The target is a DUF3572 domain-containing protein from Rhizobium cremeum, possibly just one domain of it. Its binding site is mostly helical, with loops at the edges. The binder is an antibody Fv.

Target: MKNSNIGVPAEETAVSVLTWLAGEPDMFGRFLALSGTRPDQLRQSIKDPAFLAGMLDFLMAHEPTLLAFCEATGTAPEDVVRASQHYTGPTLGSGEY

Starting design: VH: EVQLVESGGGLVQPGKSLKLSCEASGFTFSSYIMHWVRQAPGRGLESVAYINRNGSLTKYADAVKGRFTVSRDNAKNLLFLQMNILKSEDTAMYYCARFLPGFDYWGQGTMVTVSS VL: DIQMTQSPSSLPASLGDRVTINCQASQDVSFLLNWYQQKPGKAPKLLIYYADNLEDGVPSRFSGSGSGRDSSFTISSLESEDIGSYYCQQGMPNSFTFGPGTKLEIK

Co-folded model of the target and the binder:
């Protein structure tokens, strides 16, 4: 429903974060280590909603990093929060009205 | 459906200016990084201008820096390219393209010809 | 800027052939590599994003592989509608460059 159409679509935000992080080798390496993702698993992991949720949480866990992303891409911080909610809580967003 | 429609191309003399427009529809325009990509006749593709989602950051190919300016009006779903001091090597088809990931939607292009 | 090369520049092939086009970047672009098809007189069409992800609506005979500096694009069984030019493109943040293209022809 209704929540999937409010603001920037979550998939577009998640792709933007992934692309930005992939261009930041030290930061991306730190995320992969924290998520337990080996480099040879990356291609499969970027399709996994759980990996994307963890990536968004990694970004939001450090405000200077979140702000750097938002400034570079022109993304509102609220849109990152909304994308995180999409990947971590479909049961809240999937209820009928 | 997603649509990008370019306009404003034409024949101009070297040293003159031209402003291209791109009208977006069928998607949330403000959610996308936008590019102007050009293709000279019989040649490959070149991204000449980049603008982030809210317009706060722009980038240009070296060949057009200082001459071209990209801008956007997110309220009106419009992307612009102001081209100043046009040169014969700027002759190309100019495409408006949406990036996420890769250029997943392109306009049909508008032809710019710079000739004496 | 990151320079991109492609090989071959021209590729004659027969219907049903397996076709492979190679792309090389001047520096590591990780998985941030995309493939496009362009038919004469038309805008390019995205086929593959993030090196090996098939864009929606693209036939499964198309595939991509590779990362870092080297990647490839494959058509498993060539069809007549696949004639056109193919471009790779690196999508590193704030640096977007295309390969010179490969013209695919049915012989």
């Amino acid at each position: 429903m209704k929540n999937s159409n409010i603001g920037v679509p979550a998939e577009e935000t998640a792709v933007s974060v992934l692309t930005w992080l992939a261009g930041e080798p030290d930061m991306f390496g730190r995320f992969l280590a924290l998520s337990g993702t080996r480099p040879d698993q990356l291609r499969q992991s970027i399709k996994d909603p759980a990996f994307l949720a963890g990536m968004l949480d990694f970004l939001m866990a450090h405000e200077p990093t979140l702000l750097a992303f938002c400034e570079a891409t022109g993304t509102a911080p609220e849109d990152v929060v909304r994308a995180s909610q999409h990947y971590t809580g479909p049961t809240l967003g999937s209820g009928e009205y | 459906e997603v649509q990008l429609v370019e306009s404003g191309g034409g024949l101009v003399q070297p040293g003159k200016s031209l402003k291209l427009s791109c009208e977006a529809s069928g998607f949330t325009f403000s959610s996308y990084i936008m590019h102007w990509v050009r293709q000279a006749p019989g040649r490959g593709l070149e991204s000449v201008a980049y603008i982030n989602r809210n317009g706060s950051l722009t980038k240009y190919a070296d060949a057009v820096k200082g001459r071209f300016t990209v801008s956007r009006d997110n309220a009106k779903n419009l992307l612009f390219l102001q081209m100043n001091i046009l040169k014969s090597e700027d002759t190309a088809m100019y495409y408006c393209a949406r990036f996420l990931p890769g250029f997943d939607y392109w306009g049909q292009g508008t032809m710019v010809t710079v000739s004496s | 800027d990151i320079q991109m090369t492609q090989s071959p520049s021209s590729l004659p092939a027969s219907l049903g052939d397996r076709v492979t086009i190679n792309c090389q970047a001047s520096q590591d672009v990780s998985f941030l590599l995309n493939w496009y098809q362009q038919k004469p007189g038309k805008a390019p069409k995205l086929l593959i994003y993030y090196a090996d992800n098939l864009e929606d609506g693209v036939p499964s005979r198309f595939s991509g592989s590779g990362s870092g500096r080297d990647s490839s694009f494959t058509i498993s069984s060539l069809e007549s509608e696949d004639i056109g030019s193919y471009y790779c493109q690196q999508g590193m943040p704030n640096s977007f460059t295309f390969g010179p293209g490969t013209k695919l022809e049915i012989k």

Numbering is sequential along each chain; H: and L: mark the antibody's heavy and light chains, and unprefixed residues belong to the target. The site includes a helix running from Glu12 to Gly23, a patch around Phe28, Leu42, Arg43 and Ile46, and the stretch from Glu71 to Thr75. All structures here are generated by a model, and all binding effects are predicted from them rather than measured.

L:Y50K seems to diminish affinity greatly. In CDR-L2, L:Tyr50 lies against Leu18 and Ile46 and hydrogen-bonds to Thr19 and the Val15 backbone. With lysine, the model cannot place the antibody reliably. A flexible, charged chain is probably a poor substitute for a ring against these nonpolar neighbours.

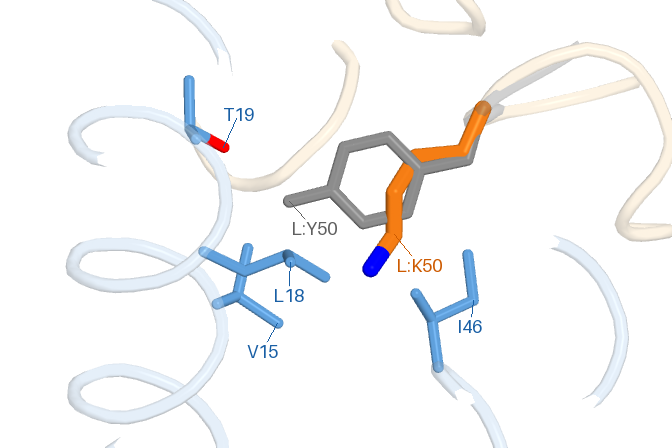
L:Y50K laid onto the earlier pose, with the old side chain gray, the new one orange, and target residues Val15, Leu18, Thr19 and Ile46 blue. Here and below, any dashes link polar atoms that lie close in one sampled model; the text goes by what most predictions agree on, which may be fewer bonds.

Predicted binding after H:N54E is much weaker. H:Asn54 in CDR-H2 rests against Gly74, and the glutamate variant has no dependable pose. A negative charge may be unwelcome beside this loop, though the contacts cannot establish that.

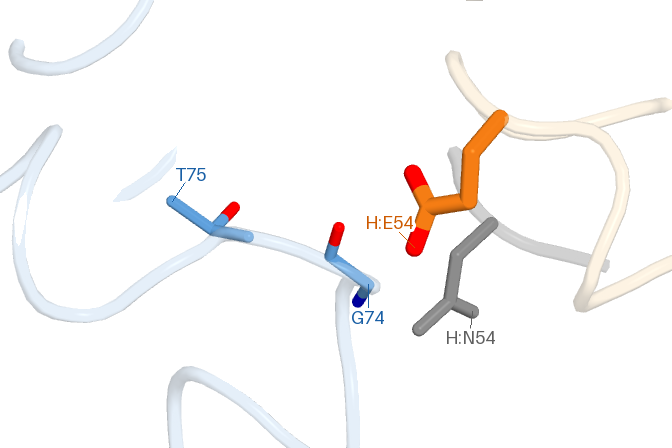
H:N54E beside Gly74 and Thr75.

Versus the current lead, still the starting design, H:L57D+L:L32S is probably a far weaker binder. H:Leu57 covers Ala72, while L:Leu32 covers Thr19 and Ala22. Both give way to smaller polar residues, and no trustworthy complex emerges. Lost hydrophobic contact is a plausible cause at either position.

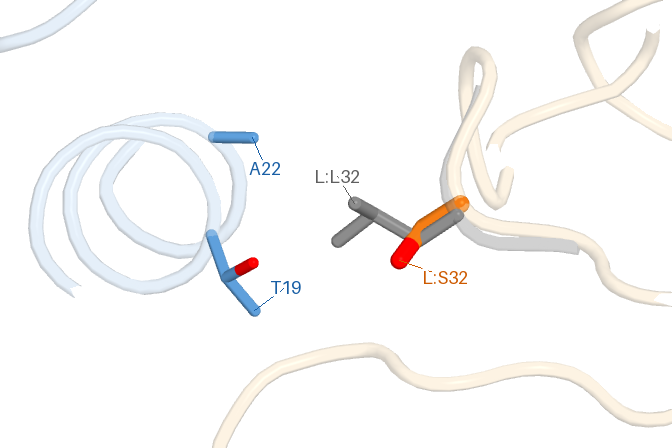
L:L32S laid onto the earlier pose, near Thr19 and Ala22.

With L:N53F+L:M92I applied, binding is predicted to be enhanced. L:Asn53 only grazes Ile46 and Lys47, whereas phenylalanine settles against both and against Arg43. L:Ile92, like the methionine before it, just brushes Gly23. The heavy chain also gains contacts from Glu71 to Thr73, while L:Pro93 leaves Gly23. The ring may help by covering the nonpolar stems of arginine and lysine, but the swaps are not separated. Both enter the current lead.

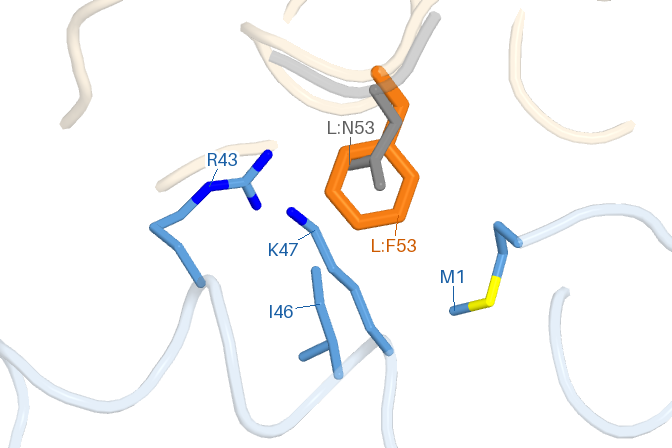
L:N53F with Arg43, Ile46 and Lys47.

H:L100I+L:Y49L seems to diminish affinity sharply. H:Leu100 in CDR-H3 lies against Glu12 and Val15 and bonds through its backbone to Lys2, which the framework residue L:Tyr49 merely skims. The variant cannot be positioned with confidence. Isoleucine's earlier branch may fit badly, or losing the tyrosine may unsettle nearby loops.

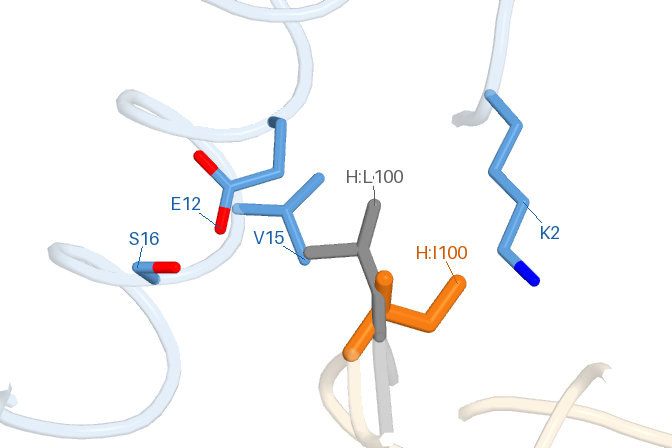
H:L100I laid onto the earlier pose, near Lys2, Glu12, Val15 and Ser16.

Binding after L:P93I is predicted to be stronger. At this CDR-L3 position, isoleucine keeps proline's contacts with Thr19 and Trp20 and also reaches Thr73, while L:Ile92 closes on Gly23. It appears to fill the space between two parts of the site, and it joins the current lead.

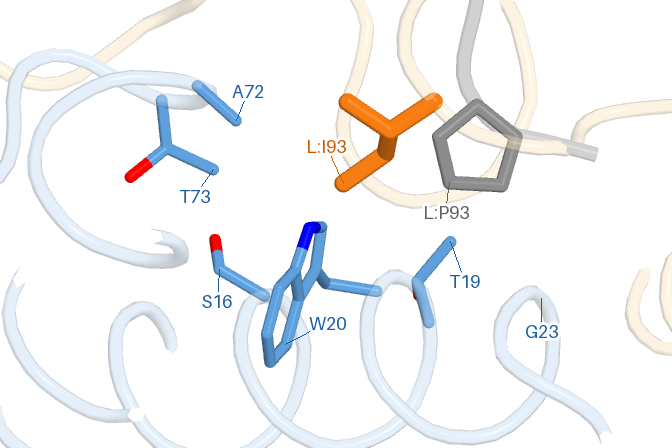
L:P93I among Thr19, Trp20, Gly23 and Thr73.

Versus the current lead, the L:I93L variant is probably a much weaker binder. Leucine gives up Thr19, Trp20 and Thr73 and only grazes Gly23. The heavy chain gains bonds to Thr13 and Lys2 but loses contacts with Glu71 and Thr73. Since leucine and isoleucine are isomers, shape evidently matters here beyond hydrophobicity.

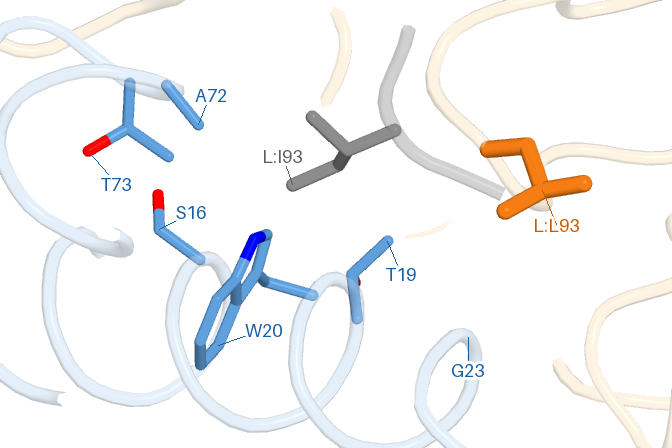
L:I93L among Thr19, Trp20, Gly23 and Thr73.

With H:S56N+L:F53E applied, binding is presumably reduced. Either residue at H:56 hardly reaches Glu71. L:Glu53 loses the ring's hold on Arg43 and Ile46 and only skims Lys47, forming no salt bridge. Other light-chain contacts grow as heavy-chain contacts fall away. The positive neighbours may offer more as a surface to cover than as charges to pair.

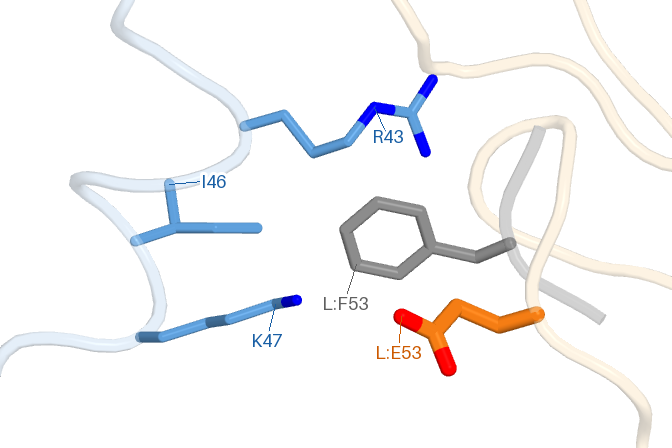
L:F53E with Arg43, Ile46 and Lys47.

L:F53Y+L:I93V seems to diminish affinity greatly. Tyrosine keeps the phenylalanine's contacts and adds a hydrogen bond to the Arg43 backbone. The shorter valine holds Thr19 and Trp20 but misses Thr73. That gap, or the cost of burying a hydroxyl, might contribute, but such small changes do not explain so large a drop.

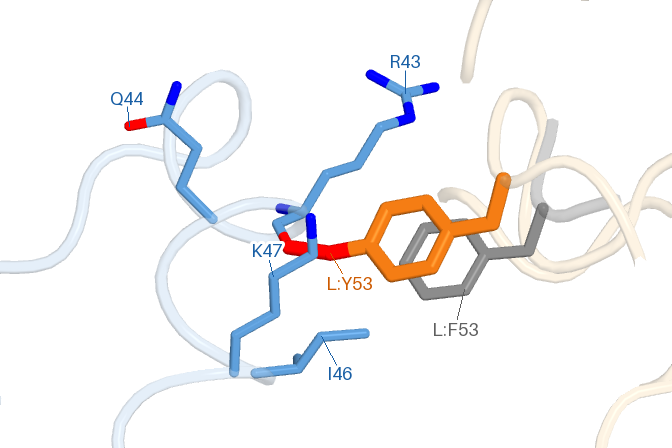
L:F53Y with Arg43, Gln44, Ile46 and Lys47.

Expected binding after H:S31K+L:L32F is far weaker. H:Ser31 in CDR-H1 touches Val8, and L:Leu32 lies against Thr19 and Ala22. Both replacements are bulkier, and the model finds no convincing arrangement. Crowding at either position could be responsible.

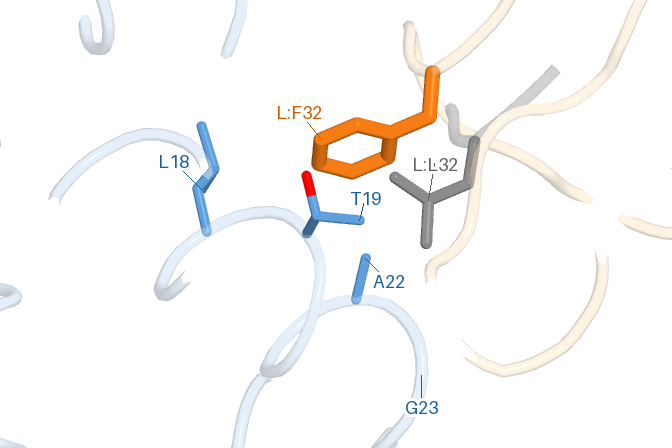
L:L32F beside Leu18, Thr19, Ala22 and Gly23.

Versus the current lead, the L:S30Y variant is probably the weaker binder. Serine in CDR-L1 scarcely reaches Ala22 and Phe28; tyrosine lies against both and Leu42, and nearby light-chain residues gain contacts too. However, H:Leu57, H:Leu100 and H:Pro101 lose Ala72, Ser16 and Val15, respectively. The local gain apparently comes at the heavy chain's expense.

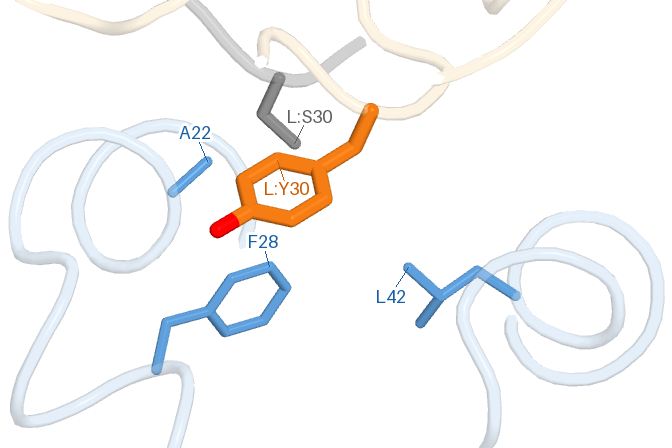
L:S30Y with Ala22, Phe28 and Leu42.

With H:Y50R+H:R53L applied, predicted binding is roughly maintained. H:Arg50 lacks the tyrosine's hydrogen bond to the Ala72 backbone. H:Leu53 loses arginine's bonds to Ser16 and Thr75 but still lies against Thr73 and Gly74 and keeps the backbone bond to Thr73. A few contacts elsewhere also go. The lost bonds may be worth little, since exposed polar groups can bond to water instead. Neither swap is kept.

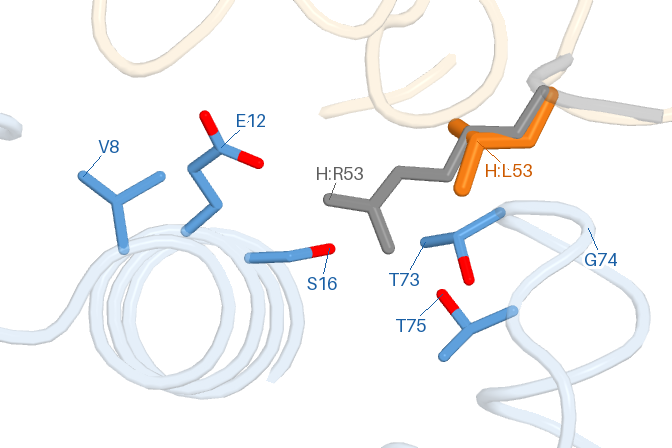
H:R53L with Ser16, Thr73, Gly74 and Thr75.

H:N54I+H:F99E seems to enhance affinity. H:Ile54 touches Gly74 more lightly than asparagine does, and H:Glu99 has no lasting target contact where phenylalanine grazes Thr19. The contacts do not explain the gain, and neither swap can be credited alone. Both pass into the current lead.

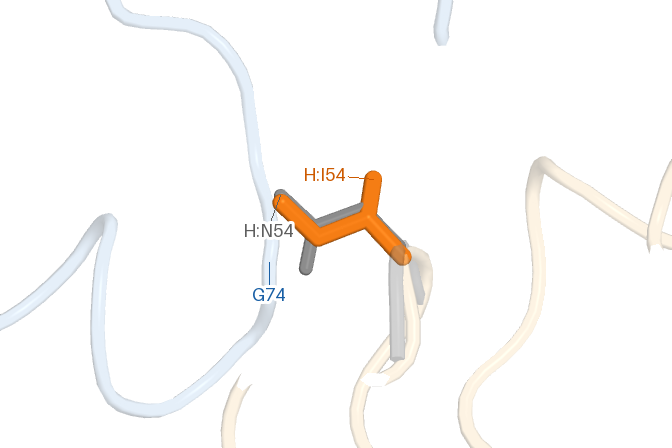
H:N54I beside Gly74.

Binding after L:F31R is computed to be much weaker. L:Phe31 in CDR-L1 nestles among Leu18, Ala22, Phe28, Leu42 and Arg43. With arginine, the pose becomes uncertain. This mostly hydrophobic patch probably resists a charge, particularly one that matches Arg43.

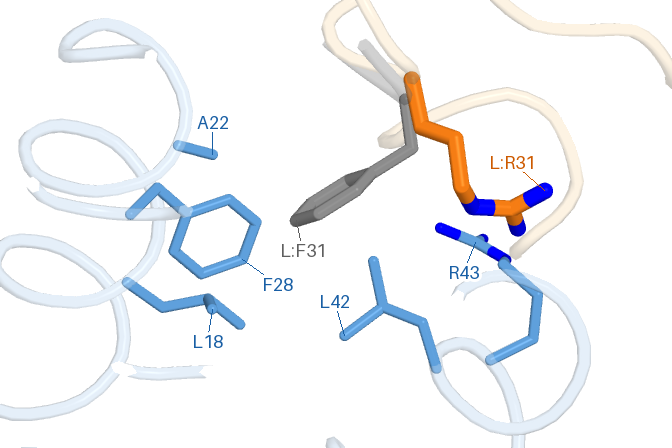
L:F31R laid onto the earlier pose, among Leu18, Ala22, Phe28, Leu42 and Arg43.

Versus the current lead, H:I54V+L:F31R is probably a far weaker binder. Valine grazes Gly74 just as isoleucine does, while L:Arg31 retains only a faint touch on Leu42. The antibody shifts, parting L:Phe53 from Lys47 and L:Ile92 from Gly23. Given its effect alone, L:F31R is the likely cause.

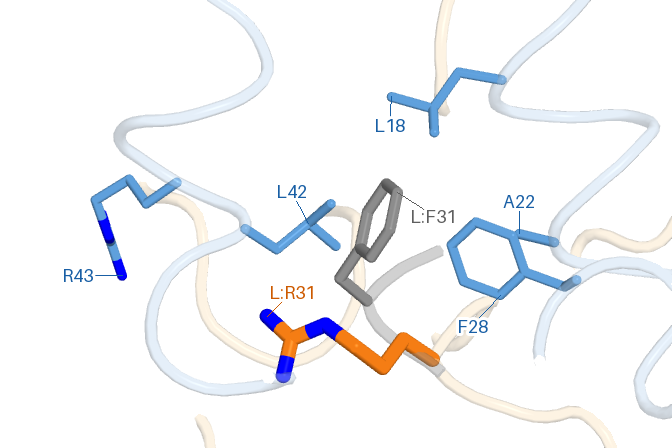
L:F31R among Leu18, Ala22, Phe28, Leu42 and Arg43.

With H:Y50N+L:D52N applied, binding is presumably reduced. H:Asn50 does not hold the Ala72 backbone, and L:Asn52 trades aspartate's salt bridge to Arg43 for a neutral hydrogen bond. H:Arg53 also leaves Val8. Since the Ala72 bond disappeared earlier at little apparent cost, the lost charge pair is the likelier cause, though it is not tested alone.

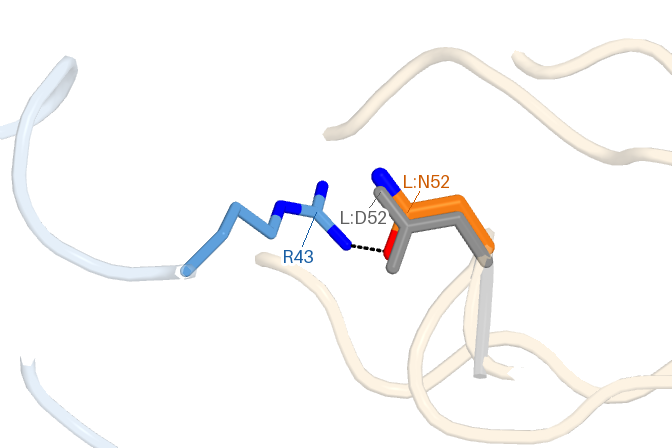
L:D52N beside Arg43.

H:S56G+L:L32P seems to diminish affinity markedly. Glycine gives up a marginal contact with Glu71, and proline keeps Ala22 but loses Thr19. The pose moves, separating L:Phe31 from Phe28 and H:Arg53 from Val8. Proline may distort CDR-L1, although glycine could also loosen CDR-H2.

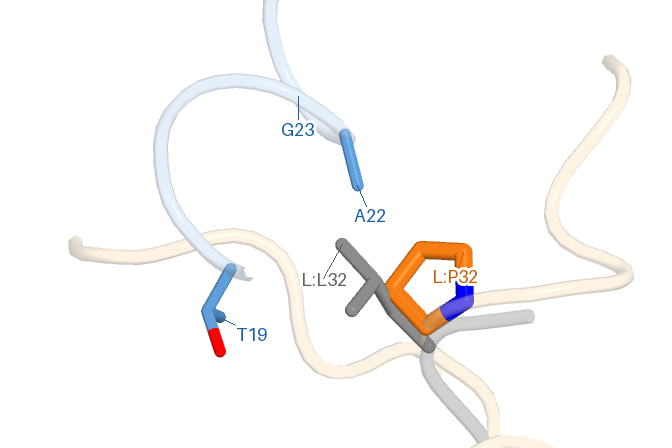
L:L32P with Thr19, Ala22 and Gly23.

Predicted binding after L:F31Y+L:Y50F is weaker. One ring gains a hydroxyl and the other loses one. L:Tyr31 keeps only Leu42, while L:Phe50 keeps only Leu18, losing Ile46 and the hydrogen bonds to Val15, Thr19 and Arg43. L:Ser30 gains Ala22. The first position appears to suit a nonpolar ring and the second a hydrogen-bonding one, but their effects cannot be separated.

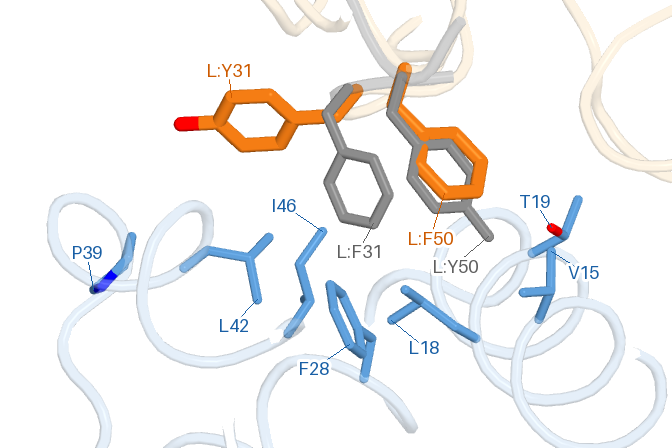
L:F31Y+L:Y50F with Val15, Leu18, Thr19, Phe28, Leu42 and Ile46.

The best design overall carries H:N54I+H:F99E+L:N53F+L:M92I+L:P93I. It is predicted to bind far better than the starting design, through a confidently modelled interface.

Final design: VH: EVQLVESGGGLVQPGKSLKLSCEASGFTFSSYIMHWVRQAPGRGLESVAYINRIGSLTKYADAVKGRFTVSRDNAKNLLFLQMNILKSEDTAMYYCARELPGFDYWGQGTMVTVSS VL: DIQMTQSPSSLPASLGDRVTINCQASQDVSFLLNWYQQKPGKAPKLLIYYADFLEDGVPSRFSGSGSGRDSSFTISSLESEDIGSYYCQQGIINSFTFGPGTKLEIK

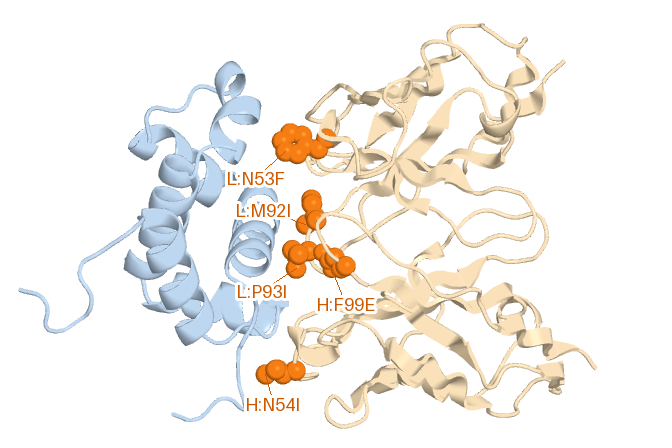
The final complex, with the target pale blue, the binder pale orange and the side chains that differ from the start as orange spheres.

The predictions favor a binder anchored by shaped, largely hydrophobic light-chain contacts. The clearest preferences are phenylalanine at L:31 for the Leu18, Phe28 and Leu42 patch, tyrosine at L:50 to cover Ile46 and bond to Val15 and Thr19, and isoleucine at L:93 against Thr19 and Trp20. Paired swaps more tentatively support leucine at L:32 over Thr19 and Ala22, phenylalanine at L:53 across Arg43, Ile46 and Lys47, and aspartate at L:52 opposite Arg43.

On the heavy chain, the favored design keeps H:Tyr32 and H:Leu100 at Glu12, H:Pro101 at Val15, and CDR-H2 along Glu71 to Thr75, where the side-chain bonds from H:50 and H:53 appear negotiable. The predictions argue against positive charge at L:31 or L:50, glutamate at H:54, leucine at L:93, and a bulky ring at L:30 that adds local contact while the heavy chain loses its own.